Q: The target is a GIY-YIG nuclease family protein from Streptomyces, and the binder is a small helical protein of 63 residues.
Target sequence: MRVQGRAREEVRAFLSEDGFREHRLYVLEIAGSHPHIKIGYSSDPWGRLTQHIGEMNRWYHTLIRAHVSEPLSDKHSGRQAEDRAHSFMRRLYPVAAPSSRETFMGTDFNAGTACVDVAVSLTKYPACA
Starting binder sequence: SREEMKEMIERLLKRLKEEEDETEDEEKREELRREKRKLANLARFLNGEELYEEWKRKYMSSQ

Predicted starting complex, target first:
């Protein structure tokens, strides 16, 4: 709980300036019986994080760290960047037994944040994609 | 493939370096440097520390 509270508060602090209802990607590091990384997109990242924490509590998982990207301009760009970040993660971790599209087991949180940030950068430079 | 991913990111790094070299505004230059650092960090997961040091040398030196 203390670690989860700190991770949640860091996201709130990052978002409090101007970003509660903006298009962002996020990366969650989740501990528990089946440790994993979750990479997603939301137009309401704070609300989405709250939902994920509720689900984690029901399944006895704990949020250790979270990362929220720079804002994207719209939902289309957000979904594009999300798909790119998922694809990058699969290329870094060609896991033989994938769990779901947005969930990555046996992977590094910092790799997730790097993939997310590069994916967002590519929306500004599409010719490089 | 990892090779395709590496090529894509390297194209982006080269583009960002070119923009920084053409820009006089120090605030914009620092923004471009931050962006390049984000991209180079991914190198550690693609091919390890050797690739990261190579990309730092090629794209993030102040020369």
């Amino acid at each position: 709980m203390r670690v989860q509270g700190r991770a949640r508060e860091e996201v709130r602090a990052f978002l409090s300036e101007d970003g509660f209802r903006e298009h962002r990607l996020y990366v969650l590091e989740i501990a528990g019986s089946h440790p994993h990384i979750k990479i997603g997109y939301s137009s309401d990242p704070w609300g989405r994080l709250t939902q994920h924490i509720g689900e984690m509590n029901r399944w006895y998982h704990t949020l250790i760290r979270a990362h929220v990207s720079e804002p994207l301009s719209d939902k289309h760009s957000g979904r594009q960047a999300e798909d790119r970040a998922h694809s990058f993660m699969r290329r870094l971790y060609p896991v033989a037994a994938p769990s779901s599209r947005e969930t990555f087991m046996g992977t590094d949180f910092n790799a997730g944040t790097a993939c997310v940030d590069v994916a967002v950068s590519l929306t500004k430079y599409p010719a490089c994609a | 493939s990892r090779e395709e991913m590496k090529e894509m990111i390297e194209r982006l790094l080269k583009r960002l370096k070119e923009e920084e070299d053409e820009t006089e505004d120090e605030e914009k230059r620092e923004e471009l440097r931050r962006e390049k650092r984000k991209l180079a960090n991914l190198a550690r997961f693609l091919n390890g520390e050797e690739l990261y040091e190579e990309w730092k040398r090629k794209y993030m030196s102040s020369q």
The structures and the outcomes are both computed: a structure prediction model's score for the interface decides each verdict, and no assay is involved. The first design carries Met5→Ile + Glu19→Phe, both in the binder's helix 1. In the parent sequence, Met5 touches the target's Phe88, Arg91 and Leu92, while Glu19 hydrogen-bonds to the target's Tyr125. What happens?

A: The pair is computed to be strongly unfavorable, so the parent sequence stays as it is. The binder settles in a different pose, where Ile5 meets the target's Asp117 and Phe19 meets Arg91. Both residues have lost their original partners. Because the whole pose moves and two mutations arrive together, the loss can't be assigned to either one.

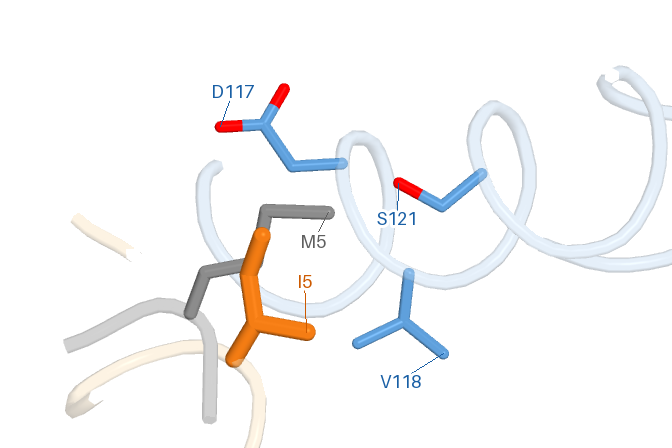
Met5→Ile with the target's Asp117, Val118 and Ser121 in blue, the old side chain in gray and the new one in orange, the old binder being laid onto the new pose. Throughout, dashed lines are the polar contacts of just the one model drawn; only those that persist from model to model count as bonds in the text.

Q: Next is Arg15→His + Leu39→Ala. Arg15, in helix 1, lies against the target's Tyr125 and Cys128. Leu39, in helix 2, touches the target's Val118. Does the design gain or lose?

A: It ranks higher, and both mutations are carried forward: the parent sequence now has His15 and Ala39. His15 keeps the contacts with Tyr125 and Cys128, whereas Ala39 has only a slight contact with Val118. Nearby, the binder's Leu42 now reaches the target's Cys115 and Phe45 reaches Ala114, though Glu19 loses its contact with Tyr125. One possible reason is that an aromatic histidine suits the tyrosine better than a charged arginine, but this design doesn't separate the two mutations.

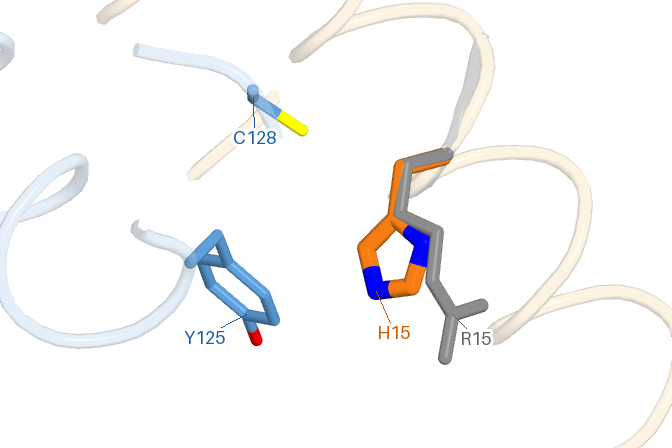
Arg15→His beside the target's Tyr125 and Cys128.

Q: Arg11 sits in helix 1, touching the target's Cys128 and hydrogen-bonding to that residue's backbone. What does Arg11→Lys do?

A: The prediction is essentially unchanged, and the parent sequence keeps Arg11. Lys11 still touches Cys128 but no longer makes the hydrogen bond. The positive charge is retained, which may be part of why the swap is tolerated.

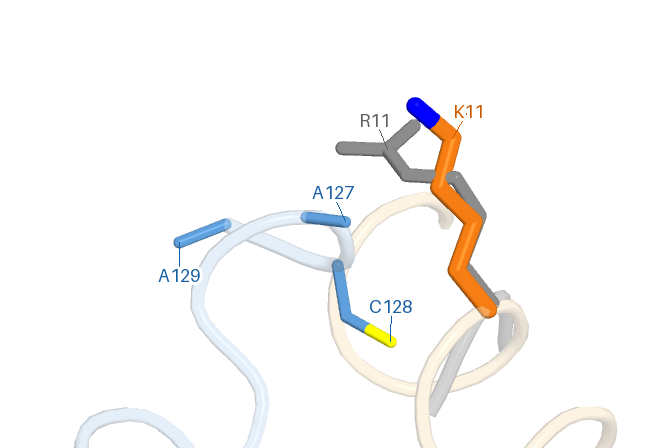
Arg11→Lys near the target's Ala127, Cys128 and Ala129.

Q: Now Phe45→Leu, in helix 2. The phenylalanine touches five target residues: Leu92, Asp108, Asn110, Ala111 and Ala114. Can a smaller hydrophobic residue replace it?

A: It ranks about level with the parent sequence, so Phe45 stays. Leu45 touches only Leu92 and Ala111. Elsewhere, the binder's Leu42 gains the target's Phe88, while Arg2 loses a hydrogen bond to the backbone of Leu92 and Met8 loses Leu122. Leucine remains hydrophobic, which probably preserves the most useful part of the contact.

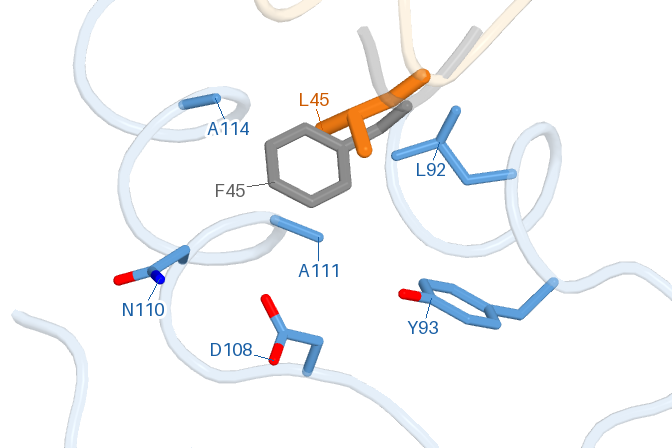
Phe45→Leu with the target's Leu92, Tyr93, Asp108, Asn110, Ala111 and Ala114.

Q: The next design combines Leu12→Arg + Leu42→Phe. Leu12, in helix 1, touches the target's Leu122, Tyr125 and Cys128. Leu42, in helix 2, touches Ala114, Cys115 and Val118. Is the pair favorable?

A: No, it is predicted to bind more weakly, and neither mutation is kept. The new contacts look plentiful. Arg12 hydrogen-bonds to the target's Ser121 and to the backbones of Ser121 and Tyr125, and Phe42 adds Phe88 to the residues Leu42 already touched. But the binder's Arg2 loses a hydrogen bond to the backbone of Arg91, Met5 loses Leu92 and Met8 loses Ala129. Glu35 also ends up close to the target's Glu70, which has the same charge. A likely reason is that placing a charged residue among hydrophobic contacts costs more than its hydrogen bonds return, though Phe42 may share the blame.

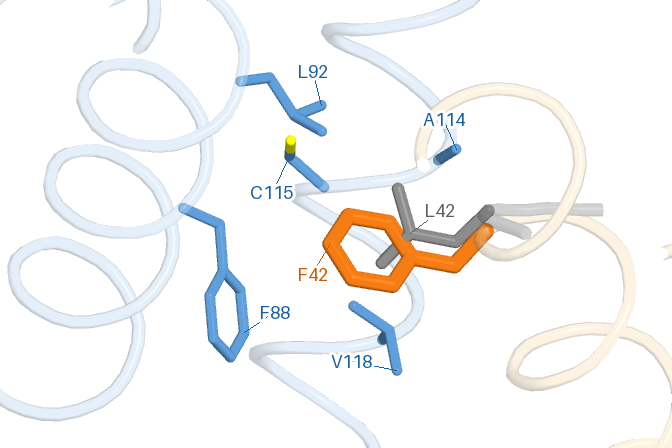
Leu42→Phe among the target's Phe88, Leu92, Ala114, Cys115 and Val118.

Q: Back to position 45, this time with Phe45→His. The parent phenylalanine still touches the target's Leu92, Asp108, Asn110, Ala111 and Ala114. What does a polar ring do there?

A: This single mutation is computed to be favorable, and His45 joins the parent sequence. The histidine touches Leu92, Asn110 and Ala111, giving up Asp108 and Ala114. At the same time, the binder's Met8 gains Val118 and Arg11 gains a hydrogen bond to the backbone of Ala129, while Arg2 loses its bond to the backbone of Leu92. Histidine is both aromatic and polar, which may suit a site where Asn110 sits beside hydrophobic residues.

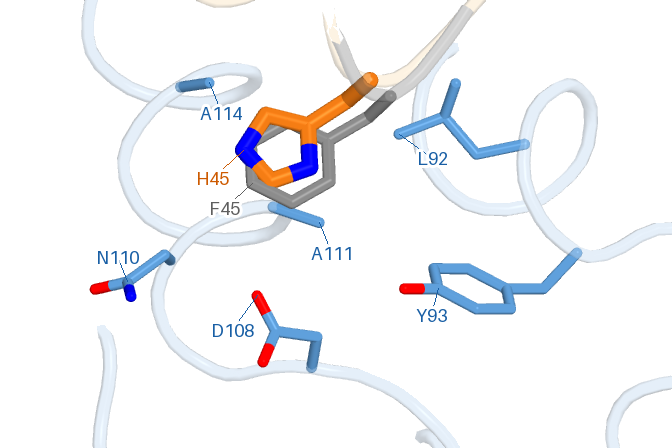
Phe45→His with the target's Leu92, Tyr93, Asp108, Asn110, Ala111 and Ala114.

Q: Met5→Ile can now be tested by itself. Met5 again touches the target's Phe88, Arg91 and Leu92. How does it fare alone?

A: It ranks lower, and Met5 stays. The pose holds this time, so the comparison is cleaner. Ile5 keeps Phe88 and Arg91 but loses Leu92, and the binder's Arg2 loses its hydrogen bond to the backbone of Arg91. Isoleucine's shorter side chain probably covers this patch less well than methionine's.

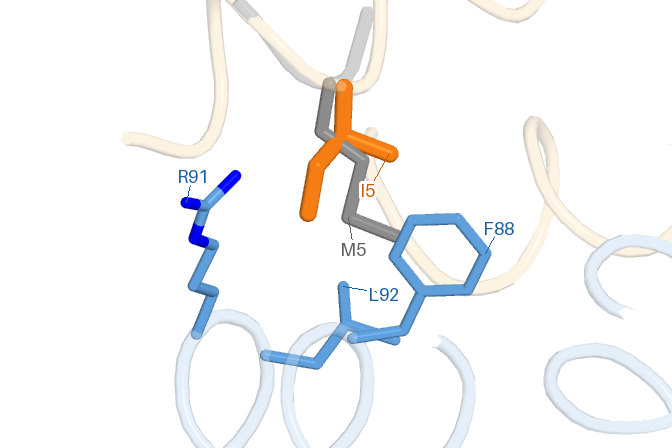
Met5→Ile beside the target's Phe88, Arg91 and Leu92.

Q: Consider Leu16→Phe + Lys38→Arg. Leu16, in helix 1, touches the target's Tyr125, and Lys38, in helix 2, touches Asp117. Do a larger ring and a different positive charge help?

A: There is no real change, so the parent sequence keeps Leu16 and Lys38. Phe16 still touches Tyr125. Arg38 stays by Asp117 and adds a salt bridge to the target's Glu70, while the binder's Leu12 loses Tyr125. Both mutations preserve the basic character of the original residue, which fits a neutral result, although small opposing effects could also cancel out.

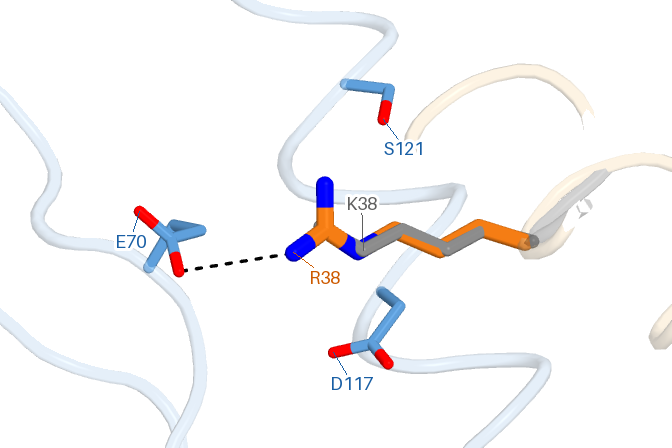
Lys38→Arg near the target's Glu70, Asp117 and Ser121.

Q: Leu42→Ala trims a side chain that, in the parent sequence, touches the target's Phe88, Ala114, Cys115 and Val118. Is that much bulk needed?

A: Apparently so: the design is predicted to bind more weakly, and Leu42 remains. Ala42 reaches only Ala114. The binder's Met5 and Ile9 pick up Val118 and Leu12 picks up Ser121, but Met5 gives up Arg91 and Leu92, and Arg2 loses its hydrogen bond to the backbone of Arg91. The simplest inference is that alanine is too small to replace the lost hydrophobic contact.

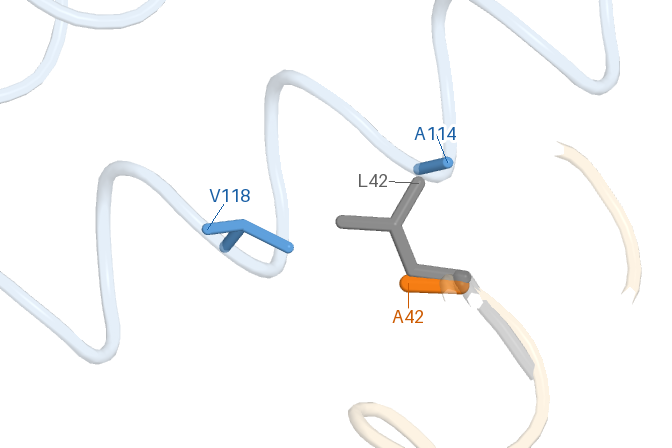
Leu42→Ala with the target's Ala114 and Val118, the old binder laid onto the new pose.

Q: Next comes Met5→Ile + His45→Lys. Met5 covers the target's Phe88, Arg91 and Leu92, and His45 touches Leu92, Asn110 and Ala111. What does adding a lysine do?

A: The predicted loss is large, and both changes are dropped. Ile5 keeps Phe88 and Arg91, and Lys45 keeps Asn110 and Ala111, so neither new residue touches Leu92. The binder's Met8 also loses Val118, and Arg11 loses its hydrogen bond to the backbone of Ala129. Ile5 alone gives a smaller loss, so Lys45 probably adds harm, perhaps because a charged chain is a poor partner for Leu92. Lysine isn't tested here without Ile5, however.

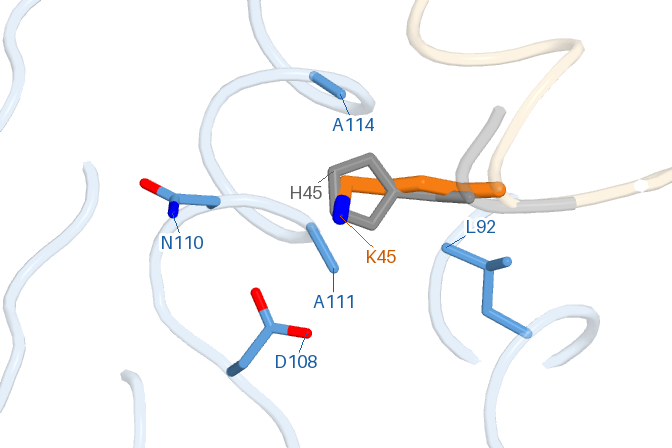
His45→Lys with the target's Leu92, Asp108, Asn110, Ala111 and Ala114.

Q: Lys38→Ile swaps a positive charge for a hydrophobic side chain. The lysine's one contact is with the target's Asp117. Is the charge important?

A: The mutation is computed to be strongly unfavorable, and Lys38 stays. The binder takes up a different pose in which Ile38 touches the target's Val118, Ser121, Leu122 and Ala129. That is more contact than the lysine had, yet the design ranks far lower. A plausible reason is that isoleucine can't offer Asp117 an opposite charge and favors hydrophobic surroundings instead.

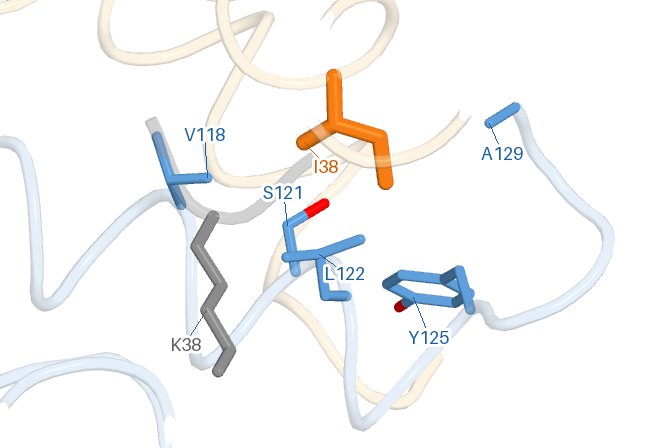
Lys38→Ile among the target's Val118, Ser121, Leu122, Tyr125 and Ala129, the old binder laid onto the new pose.

Q: Leu12→Tyr keeps a large side chain where leucine touches the target's Leu122, Tyr125 and Cys128. Does the added ring help?

A: It ranks lower, so Leu12 is retained. Tyr12 keeps all three contacts and adds Ser121, but the binder's Met8 loses Val118 and Arg11 loses its hydrogen bond to the backbone of Ala129. The larger side chain may disturb its neighbors, so its own extra contact doesn't pay off.

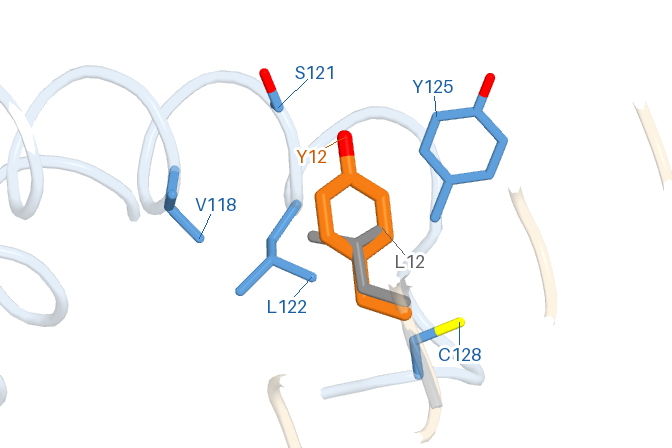
Leu12→Tyr with the target's Val118, Ser121, Leu122, Tyr125 and Cys128.

Q: Glu31→Asp is a subtler mutation in helix 2. Glu31 has only a marginal contact with the target's Lys124. Does shortening it matter?

A: The outcome is flat, and Glu31 stays. Asp31 makes no lasting contact with the target. The charge is unchanged and there was little contact to lose, so a neutral prediction is unsurprising.

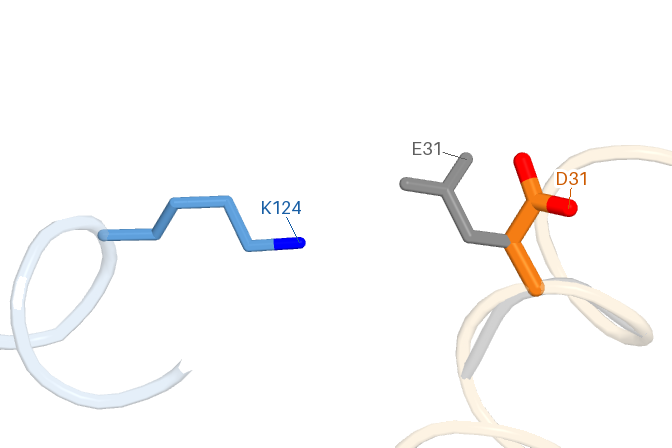
Glu31→Asp near the target's Lys124.

Q: The next pair is Leu42→Val + His45→Arg. Leu42 touches the target's Phe88, Ala114, Cys115 and Val118, while His45 touches Leu92, Asn110 and Ala111. Can arginine find better partners?

A: It finds new ones, but the design ranks far lower and the parent sequence is unchanged. Arg45 forms a salt bridge with the target's Asp117 and hydrogen-bonds to Thr113 and to its backbone. Val42, however, touches only Ala114. The binder's Arg2 loses its hydrogen bond to the backbone of Arg91, Met5 loses Arg91 and Glu35 loses its hydrogen bond to Ser121. Lost hydrophobic contact around position 42 probably outweighs the new polar bonds, but the two mutations aren't separated.

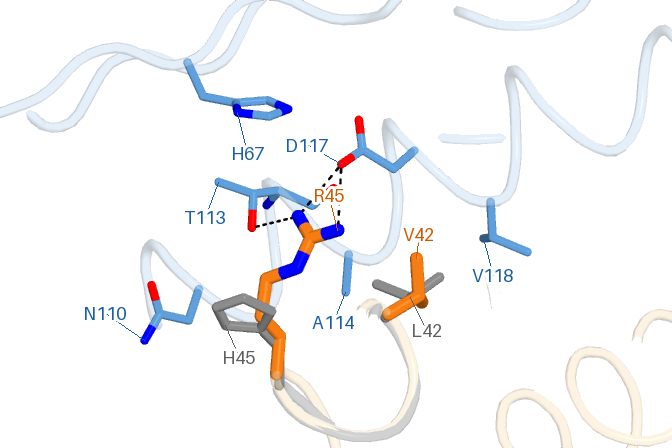
Leu42→Val + His45→Arg with the target's His67, Asn110, Thr113, Ala114, Asp117 and Val118, the old binder laid onto the new pose.

Q: What about Met8→Ile + Glu35→Arg? Met8, in helix 1, touches the target's Phe88, Val118, Leu122 and Ala129. Glu35, in helix 2, hydrogen-bonds to Ser121 and forms a salt bridge with Lys124.

A: The design comes out level with the parent sequence, which keeps Met8 and Glu35. Ile8 retains only Leu122 and Ala129. Arg35 still hydrogen-bonds to Ser121 but now sits near Lys124, which has the same charge. It also forms a salt bridge with the target's Glu70, and the binder's Lys38 gains one with Asp117. These new charge pairs may offset the losses, though the net result says little about either mutation alone.

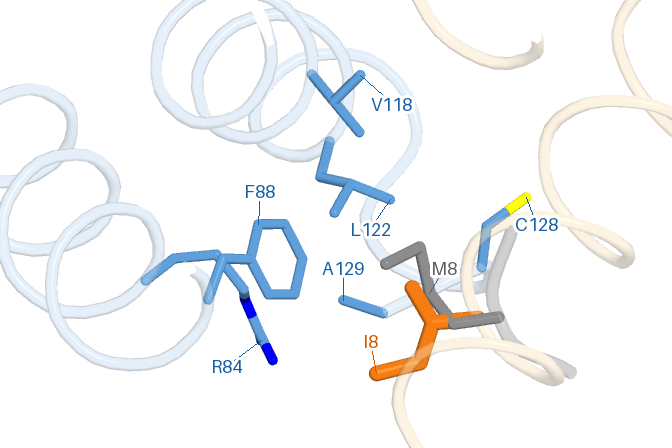
Met8→Ile with the target's Arg84, Phe88, Val118, Leu122, Cys128 and Ala129.

Q: Glu19 has only a faint contact with the target's Tyr125 in the current parent sequence. Does Glu19→Ile improve on it?

A: Not measurably in the prediction: the ranking is about the same, and Glu19 stays. Ile19 does touch Tyr125 more fully, so extra hydrophobic contact at this position brings no clear gain. The contacts don't show why.

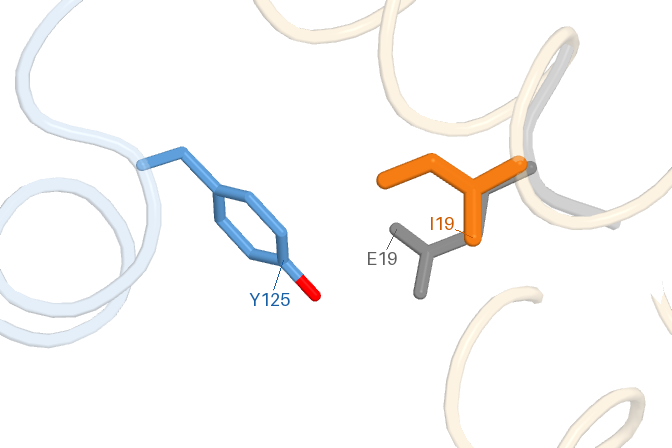
Glu19→Ile beside the target's Tyr125.

Q: Now His15→Met + Lys38→Arg. His15 touches the target's Tyr125 and Cys128, and Lys38 touches Asp117. Is the histidine replaceable?

A: This design is predicted to bind more weakly, and His15 and Lys38 both stay. Met15 touches the same two residues, and Arg38 again adds a salt bridge to Glu70. The binder's Arg2 and Glu19 gain hydrogen bonds, to the backbone of Leu92 and to Tyr125, but Met8 loses Val118 and Arg11 loses its bond to the backbone of Ala129. Arg38 is neutral when paired with Phe16, so suspicion falls on Met15, perhaps because it lacks an aromatic ring to set against Tyr125. That remains an inference.

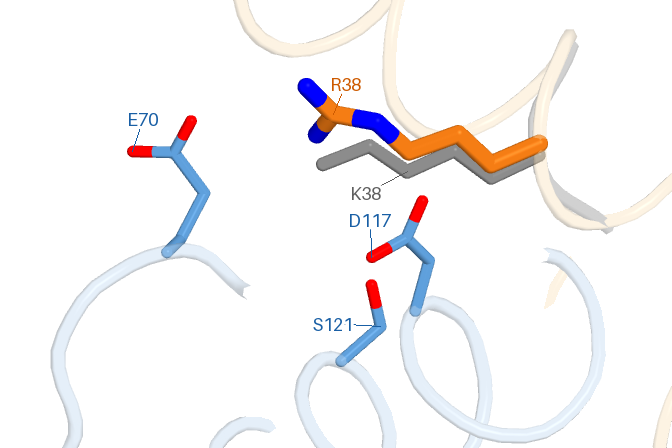
Lys38→Arg near the target's Glu70, Asp117 and Ser121.

Q: Leu16→Met + His45→Phe puts phenylalanine back at position 45. Leu16 touches the target's Tyr125, and His45 touches Leu92, Asn110 and Ala111. Does the older residue do better now?

A: It ranks lower, and the parent sequence keeps Leu16 and His45. Met16 still touches Tyr125, and Phe45 regains Asp108. The binder's Glu19 gains a hydrogen bond to Tyr125, but Met8 loses Val118, Arg11 loses its bond to the backbone of Ala129 and Glu35 loses its salt bridge with Lys124. The result agrees with the earlier gain from Phe45→His and may reflect the value of a polar ring there, although Met16 could contribute.

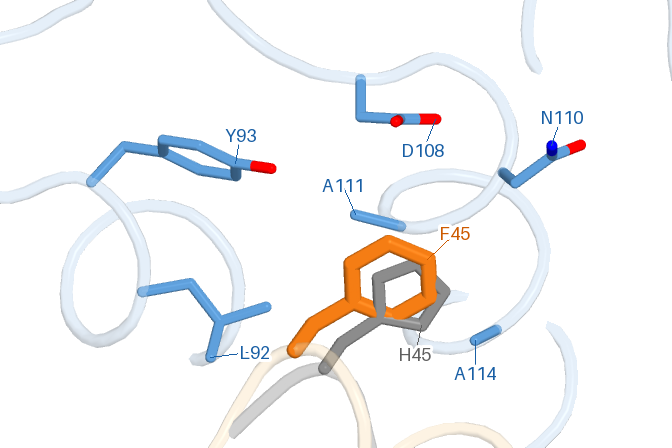
His45→Phe with the target's Leu92, Tyr93, Asp108, Asn110, Ala111 and Ala114.

Q: Which sequence ranks best overall, and how does it differ from the start?

A: The best is the parent sequence carrying Arg15→His, Leu39→Ala and Phe45→His. It ranks far higher than the starting design, and its interface is predicted with confidence.
Best binder sequence: SREEMKEMIERLLKHLKEEEDETEDEEKREELRREKRKAANLARHLNGEELYEEWKRKYMSSQ

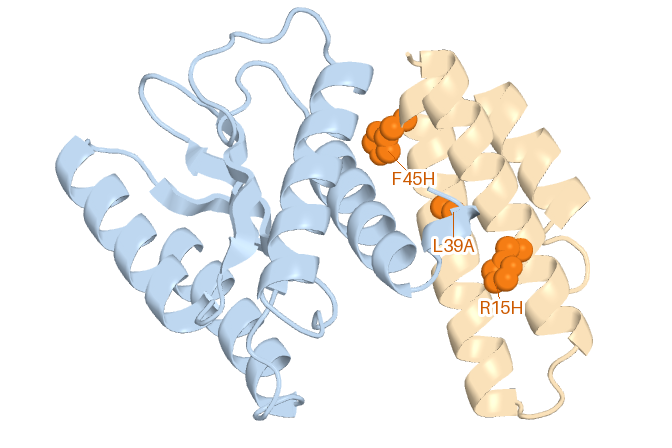
The whole complex, with the target in pale blue, the binder in pale orange and the changed residues His15, Ala39 and His45 as orange spheres.

Q: What, then, does this target want from a binder?

A: The predictions favor two helices that present a hydrophobic core with polar residues placed around it. Met5 and Leu42 carry much of that core, meeting the target's Phe88, Leu92, Ala114 and Val118. Position 5 wants methionine's length: isoleucine alone gives a loss, and both pairs containing it fare worse still. Position 42 wants leucine. Alanine alone is unfavorable, and valine and phenylalanine both appear in losing pairs.

Leu12 belongs against Leu122, Tyr125 and Cys128. Tyrosine there is unfavorable by itself, and arginine is part of a losing pair. Position 45 favors histidine: it beats phenylalanine directly, while leucine only matches phenylalanine. Lysine and arginine appear there only in designs with large losses, always beside another mutation. Histidine also looks suitable at position 15, facing Tyr125, but its gain arrives together with Ala39, so the evidence is weaker.

Position 38 should stay positively charged to face Asp117. Isoleucine is strongly unfavorable, whereas arginine is neutral in one pair and part of a loss in another. Some positions are more forgiving: Arg11→Lys, Glu19→Ile and Glu31→Asp each change little. Arg2, never mutated here, often loses a hydrogen bond to the target's backbone in designs that rank lower, so it seems sensible to leave it alone.

The main thing to avoid is counting contacts as if each were a gain. Tyr12, Ile38 and Arg45 all find new partners in designs that rank lower. The predictions favor keeping the hydrophobic core intact, matching charges at its edge and testing mutations singly where a pair leaves the cause unclear.